# Nanobody design against a Roseateles PqqD family chaperone

The target was an HPr-rel-A system PqqD family peptide chaperone from Roseateles, possibly a single domain of it.

Target sequence: MVPLDDGSGGLSRWFSLRPKRLIWKSYDDGCVFFDLDSAETRLVSPLGHFLLEHLSRHLGGLLGADLVLRVHEEEPEVPMPECQAEVREALEALLAAGLLTSEPCAS

Starting nanobody: QVQLVESGGGLVQAGGSLRLSCAASGIDLNNKPMAWYRQDPGKQRALVARITSYGRTYYDDSVKGRFTISRDNAKNTVHLQMNSLKPEDTAVYYCNAYLPIDDEEYWGQGTQVTVSS

Co-folded model of the target and the binder:
Amino acid sequence: MVPLDDGSGGLSRWFSLRPKRLIWKSYDDGCVFFDLDSAETRLVSPLGHFLLEHLSRHLGGLLGADLVLRVHEEEPEVPMPECQAEVREALEALLAAGLLTSEPCAS
Amino acid sequence: QVQLVESGGGLVQAGGSLRLSCAASGIDLNNKPMAWYRQDPGKQRALVARITSYGRTYYDDSVKGRFTISRDNAKNTVHLQMNSLKPEDTAVYYCNAYLPIDDEEYWGQGTQVTVSS
């Protein structure tokens, strides 16, 4: 898996939901899903879950930069570089869990 | 219609504690950003604490380590636990909700906190 931390932070990439059959259970410090096809269980951070819910309303996908802007609306007091890093880390975790696909912006 | 109602304010001695509560109706606070502001006489409201829809928190430097913002999803409330209170914490405290999709902002009526020396 190619890391998103490439100087641009992967923010110029498109992210979209990968279709999966999941059962969700929420806890105080995150969410857990069970993948009905792989029989695997994964923990998702609260930010990760927020990003998944936002992407579920945009089935064609969103740019990483648009996801950062949506998160920054929630935390305008946090400097943009810190917000970018938090979103990048969350997106990398979601990719590693097989929940997203990521594509470069067309050149 | 959205309503935010604060409670829990009052008079307390320096060093004491208060727990402010904000109850919401007409809006589900789950997955919504919420904040507490304070207002001193003759000044604009100033941010005290914020909690994002995903649970991250931000505090003004003057209250960091003493105040804790939290959310109770089951009761549709947000709270501000105020510890080690100082006379300079005396103010009217307001609950705030911002709905970015609708570009709408809601405020409670405010609750007075008075800290005596």

The target site combined hydrophobic Pro46, Leu47 and Phe50 with acidic Glu73, Glu74, Glu75, Glu77 and Glu86. The starting nanobody met it mainly through CDR2. Residues are numbered sequentially along each chain, without an antibody numbering scheme. All structures and binding outcomes here were computed, not measured.

## Design 1

Grafting Tyr54 to Phe and Tyr58 to Arg onto the starting CDR2 improved its predicted grip. Phe54 gave up tyrosine's hydrogen bond to target Glu75 and contact with Pro46, but lay against Leu47, Phe50, Val71, Glu74 and Glu75. Arg58 kept the contact with target Glu77 and added a salt bridge, while binder Asn31 gained a backbone hydrogen bond to target Arg70. Either hydrophobic fit or charge pairing could explain the gain. This became the working design.

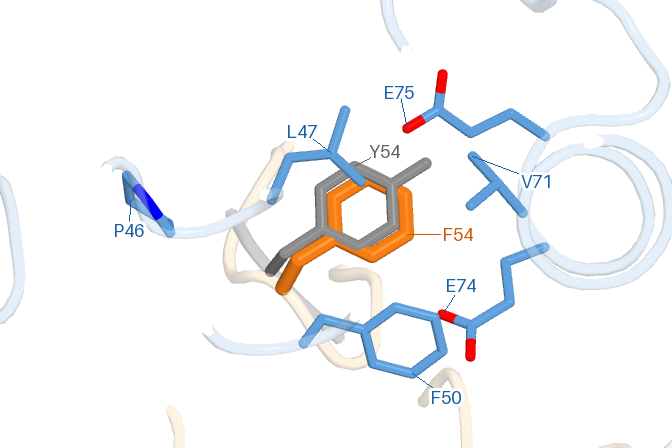
Tyr54 to Phe, with the old side chain gray, the new one orange, and target residues including Leu47, Phe50 and Val71 blue. These views use one predicted model apiece and draw its polar contacts as dashes; only those that persist from model to model count as bonds in the text.

## Design 2

Following Pro33 to Val in CDR1 and Ile101 to His in CDR3, predicted binding was sharply reduced. Pro33 had rested against target Glu74, and Ile101 against Glu73. The variant could not be placed reliably, so its contacts offered no explanation.

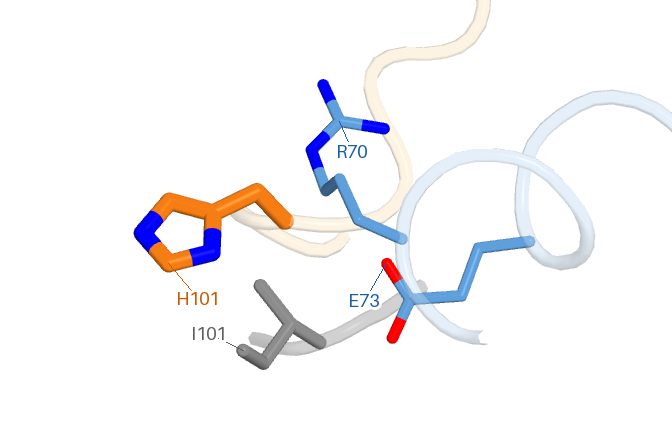
Ile101 to His beside target Arg70 and Glu73.

## Design 3

For predicted binding, pairing Asp28 to Ile in CDR1 with Ile101 to His was highly detrimental. Binder Asp28 had made no stable contact, whereas Ile101 had touched target Glu73. No dependable complex emerged to show which change mattered.

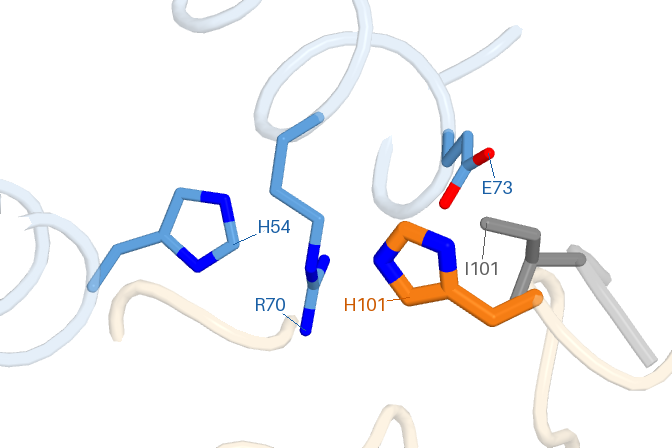
Ile101 to His with target His54, Arg70 and Glu73.

## Design 4

Adding Lys32 to Tyr, Pro33 to Ile, Arg58 to Lys and Ile101 to Arg to the working design loosened its modelled grip. Position 32 stayed off the target, Ile33 still met target Glu74, and Arg101 gained a salt bridge to Glu73. Lys58, however, only grazed target Glu77. Losing arginine's salt bridge there may have outweighed the new one.

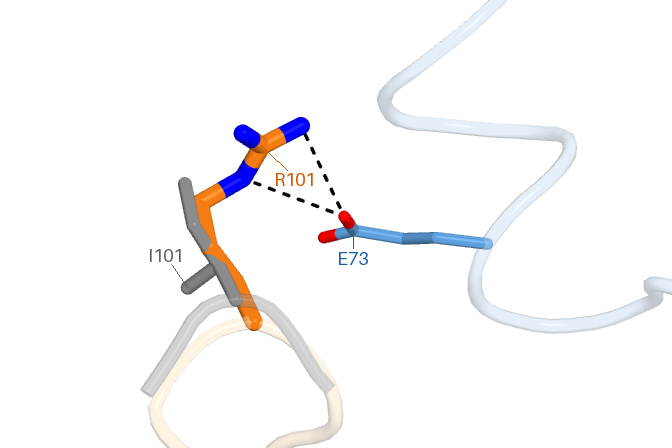
Ile101 to Arg beside target Glu73.

## Design 5

After Arg50 to Met and Arg58 to Lys in CDR2, computed binding fell steeply, with no reliable placement. Both arginines had formed salt bridges to target Glu77. Methionine is uncharged and lysine lacks arginine's broad hydrogen-bonding group, so weaker pairing with that glutamate was a plausible cause.

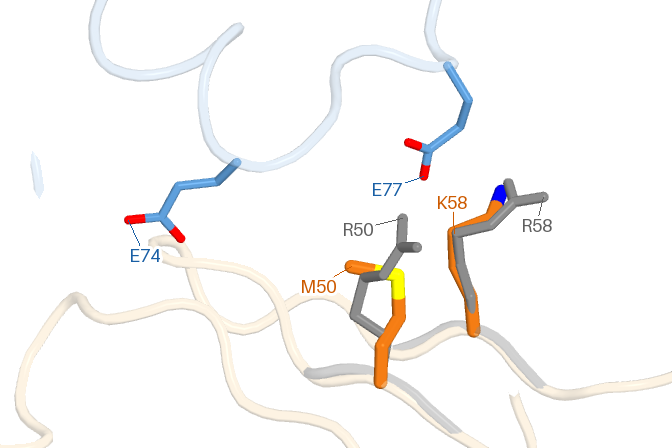
Arg50 to Met and Arg58 to Lys near target Glu74 and Glu77.

## Design 6

As far as predicted binding went, combining Asn31 to Met, Ser53 to His, Arg56 to Trp and Ile101 to Arg was very harmful. Asn31 had hydrogen-bonded to target Arg70 and Ser53 to Glu74, while Arg56 had formed salt bridges with Glu75 and Glu86. The bulkier replacements may have disrupted these polar contacts, though the resulting structure was too uncertain to tell.

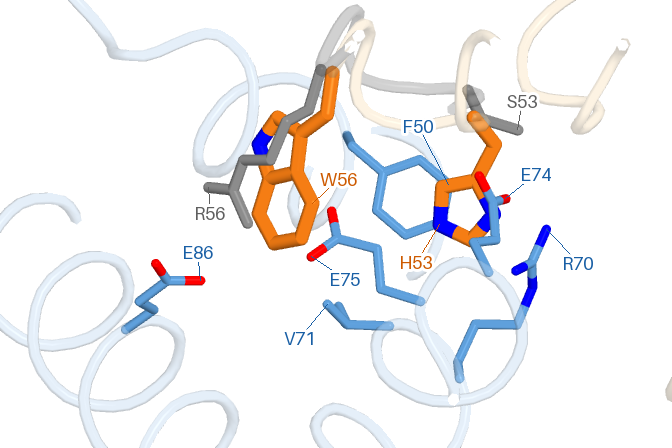
Arg56 to Trp and Ser53 to His near target Phe50, Glu74, Glu75 and Glu86.

## Design 7

Grafting Gly55 to Leu and Ile101 to His onto the working design tightened its predicted grip. In CDR2, Leu55 reached target Pro46, where glycine had offered no side chain. His101 kept isoleucine's contact with target Glu73 and added hydrogen bonds to it, one involving backbone. Since His101 had also appeared in two poor designs, any benefit from it probably depended on the accompanying changes. Both changes were carried forward.

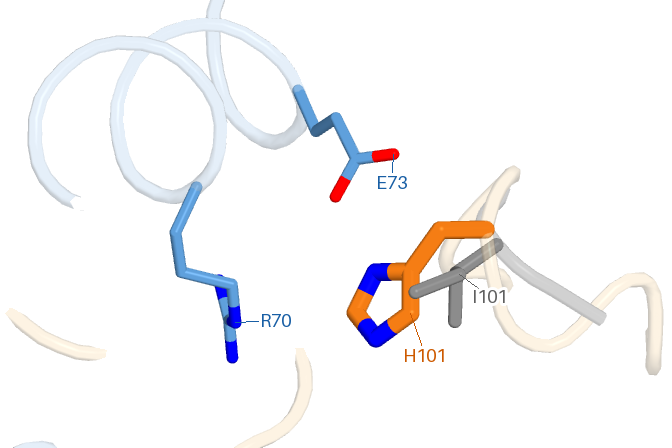
Ile101 to His alongside target Arg70 and Glu73.

## Design 8

Following Asn31 to Ser in CDR1 and Asp102 to Glu in CDR3, expected binding was greatly reduced, leaving no credible complex. Asn31 had touched target Arg57 and made a backbone hydrogen bond to Arg70, while Asp102 had no lasting contact. The shorter serine perhaps supported CDR1 less well.

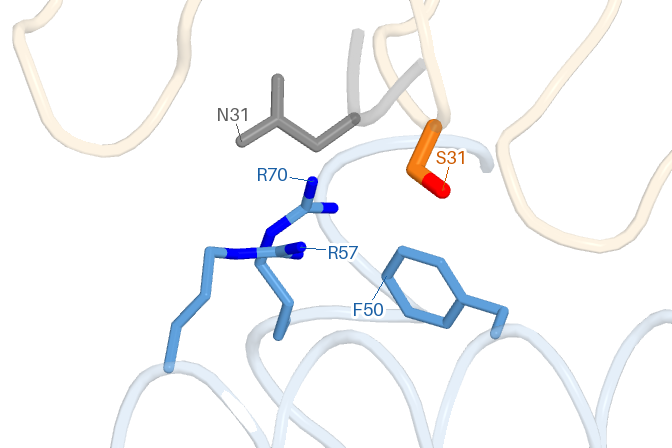
Asn31 to Ser with target Phe50, Arg57 and Arg70.

## Design 9

For modelled binding, Pro33 to Leu with Leu99 to Ile was strongly detrimental. Pro33 had contacted target Glu74, and Leu99 in CDR3 had lain against target Arg70 and Glu73. Both positions stayed nonpolar, suggesting a problem of shape, but there was no trustworthy pose to check.

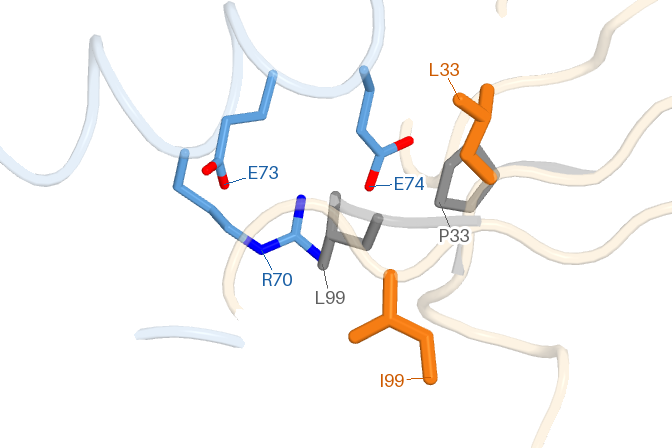
Leu99 to Ile and Pro33 to Leu near target Arg70, Glu73 and Glu74.

## Design 10

Introducing Ser53 to Asn, Phe54 to Tyr, Arg56 to Leu and Pro100 to Gln greatly weakened the predicted grip and left the pose unresolved. Pro100 had only brushed target Glu73, so the CDR2 changes were likelier causes. Leucine could not replace the salt bridges to target Glu75 and Glu86, and asparagine may have upset the hydrogen bonds to Glu74.

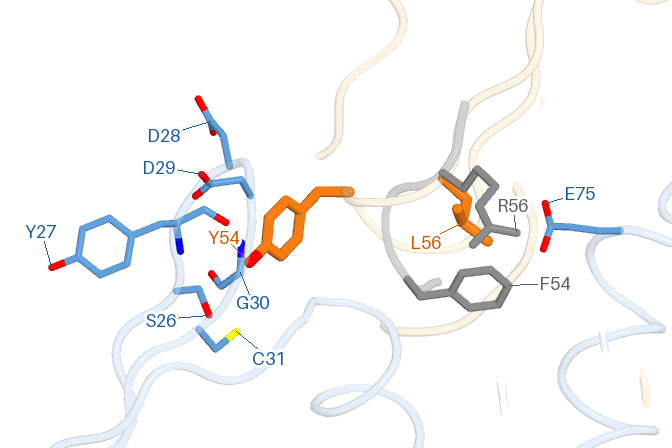
Arg56 to Leu and Phe54 to Tyr with target Ser26 through Cys31 and Glu75.

## Design 11

Following Lys32 to Tyr, Pro33 to Leu, Leu55 to Gly and His101 to Arg, predicted binding was reduced. Leu33 still touched target Glu74, but Gly55 lost Pro46. Arg101 exchanged histidine's hydrogen bonds and packing with target Glu73 for a salt bridge, and binder Leu99 lost its contacts. As in design 4, the new charge pair apparently did not cover the losses.

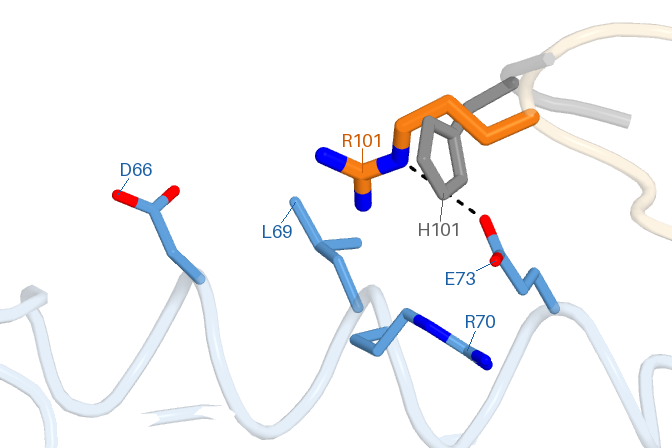
His101 to Arg with target Asp66, Leu69, Arg70 and Glu73.

## Design 12

As far as computed binding went, combining Lys32 to Tyr, Pro33 to Val, Met34 to Val and Thr57 to Ile was beneficial. Val33 kept the contact with target Glu74, and the other three made no stable contact. In CDR3, Pro100 gained packing against target Glu74 and His101 a hydrogen bond to Arg70, while binder Asn31 lost its hydrogen bond and Leu99 its packing. The benefit may have been indirect, through loop positioning. All four changes entered the working design.

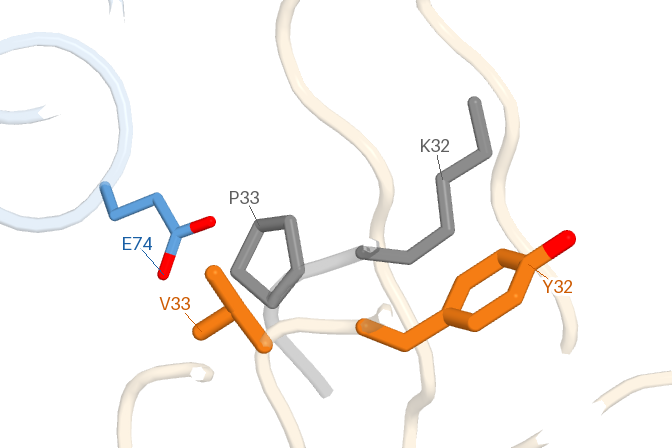
Pro33 to Val and Lys32 to Tyr near target Glu74.

## Design 13

Grafting Phe54 to Thr and Leu55 to Ile onto the working design severely loosened its predicted grip, and no convincing pose remained. Phe54 had nestled among target Pro46, Leu47, Phe50 and Val71, with Leu55 against target Asp29 and Pro46. Small, polar threonine probably covered that hydrophobic patch poorly.

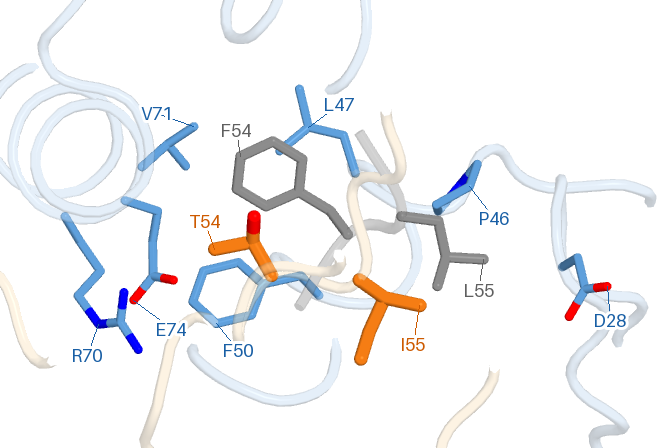
Phe54 to Thr and Leu55 to Ile near target Pro46, Leu47, Phe50 and Val71.

## Design 14

After Val33 to Leu, Thr52 to Ile, Ser53 to Ile and Arg58 to Glu, modelled binding dropped sharply, with no dependable placement. The first three positions had all contacted target Glu74. Ile53 removed a hydrogen-bonding hydroxyl, and Glu58 replaced the salt bridge to target Glu77 with likely repulsion.

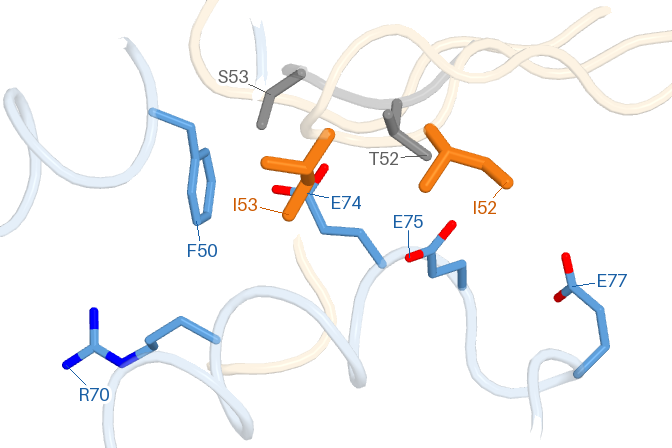
Ser53 to Ile and Thr52 to Ile near target Phe50, Glu74 and Glu77.

## Design 15

For predicted binding, Phe54 to Ser with Leu55 to Ile was highly detrimental and gave no reliable complex. Loss of the ring against target Leu47, Phe50 and Val71 was again a likely cause, although Ile55, shared with design 13, could also have contributed.

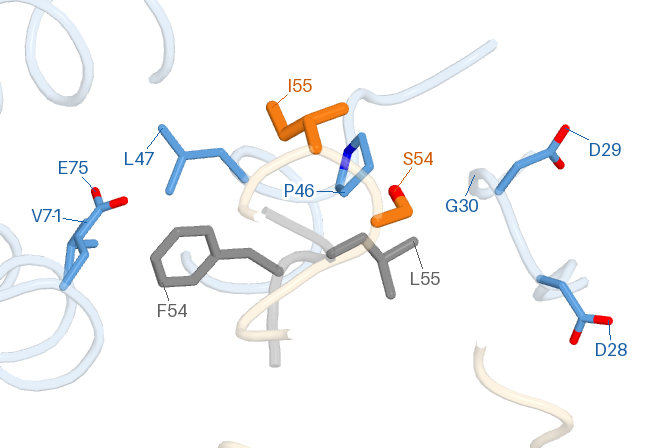
Phe54 to Ser and Leu55 to Ile near target Asp29, Pro46, Leu47 and Val71.

## Design 16

Adding Phe54 to Leu and Arg56 to Tyr greatly loosened the expected grip, leaving the placement uncertain. Leucine offered the hydrophobic patch less surface than phenylalanine, and tyrosine lacked the charge that had paired with target Glu75 and Glu86. Either loss might have been responsible.

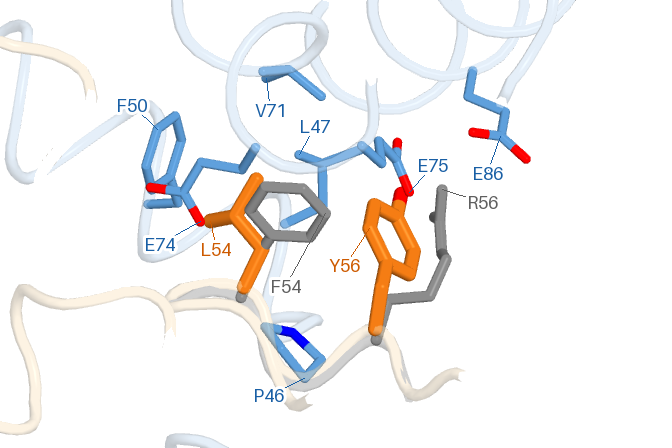
Phe54 to Leu and Arg56 to Tyr near target Phe50, Val71, Glu75 and Glu86.

## Final design

Design 12 was the best overall, with far better predicted binding than the start and a moderately confident interface. It carried Phe54 and Arg58 from design 1, Leu55 and His101 from design 7, and its own Tyr32, Val33, Val34 and Ile57.

Final sequence: QVQLVESGGGLVQAGGSLRLSCAASGIDLNNYVVAWYRQDPGKQRALVARITSFLRIRYDDSVKGRFTISRDNAKNTVHLQMNSLKPEDTAVYYCNAYLPHDDEEYWGQGTQVTVSS

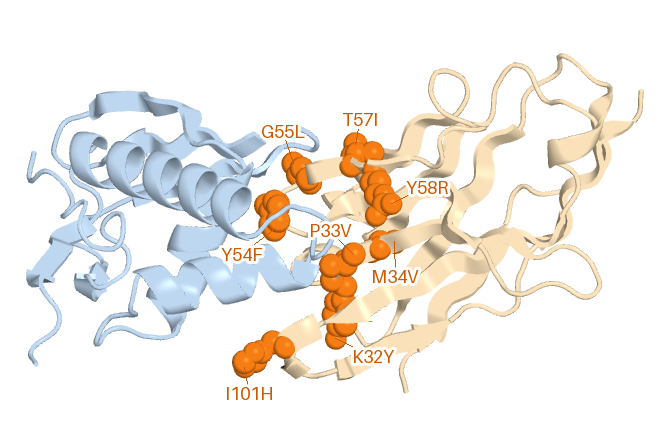
The final complex, with the target pale blue, the binder pale orange and side chains that differ from the start as orange spheres.

## What the target wants from a binder

The predictions favored a CDR2 with a hydrophobic tip and positively charged flanks. Aromatic Phe54 covered target Leu47, Phe50 and Val71, and Leu55 extended the packing around Pro46. Binder Arg50 and Arg58 paired with target Glu77, and binder Arg56 with Glu75 and Glu86. Small, polar Ser53 hydrogen-bonded to target Glu74, with compact binder residues at 33 and 52 alongside. In CDR3, His101 supplied hydrogen bonds to target Arg70 and Glu73.

The predictions disfavored designs that shrank binder Phe54, enlarged Ser53 or replaced the CDR2 arginines, even with lysine at 58. No design containing Arg101 improved, suggesting that extra positive charge alone was insufficient. Every design combined several changes, so these preferences for individual positions remain inferences.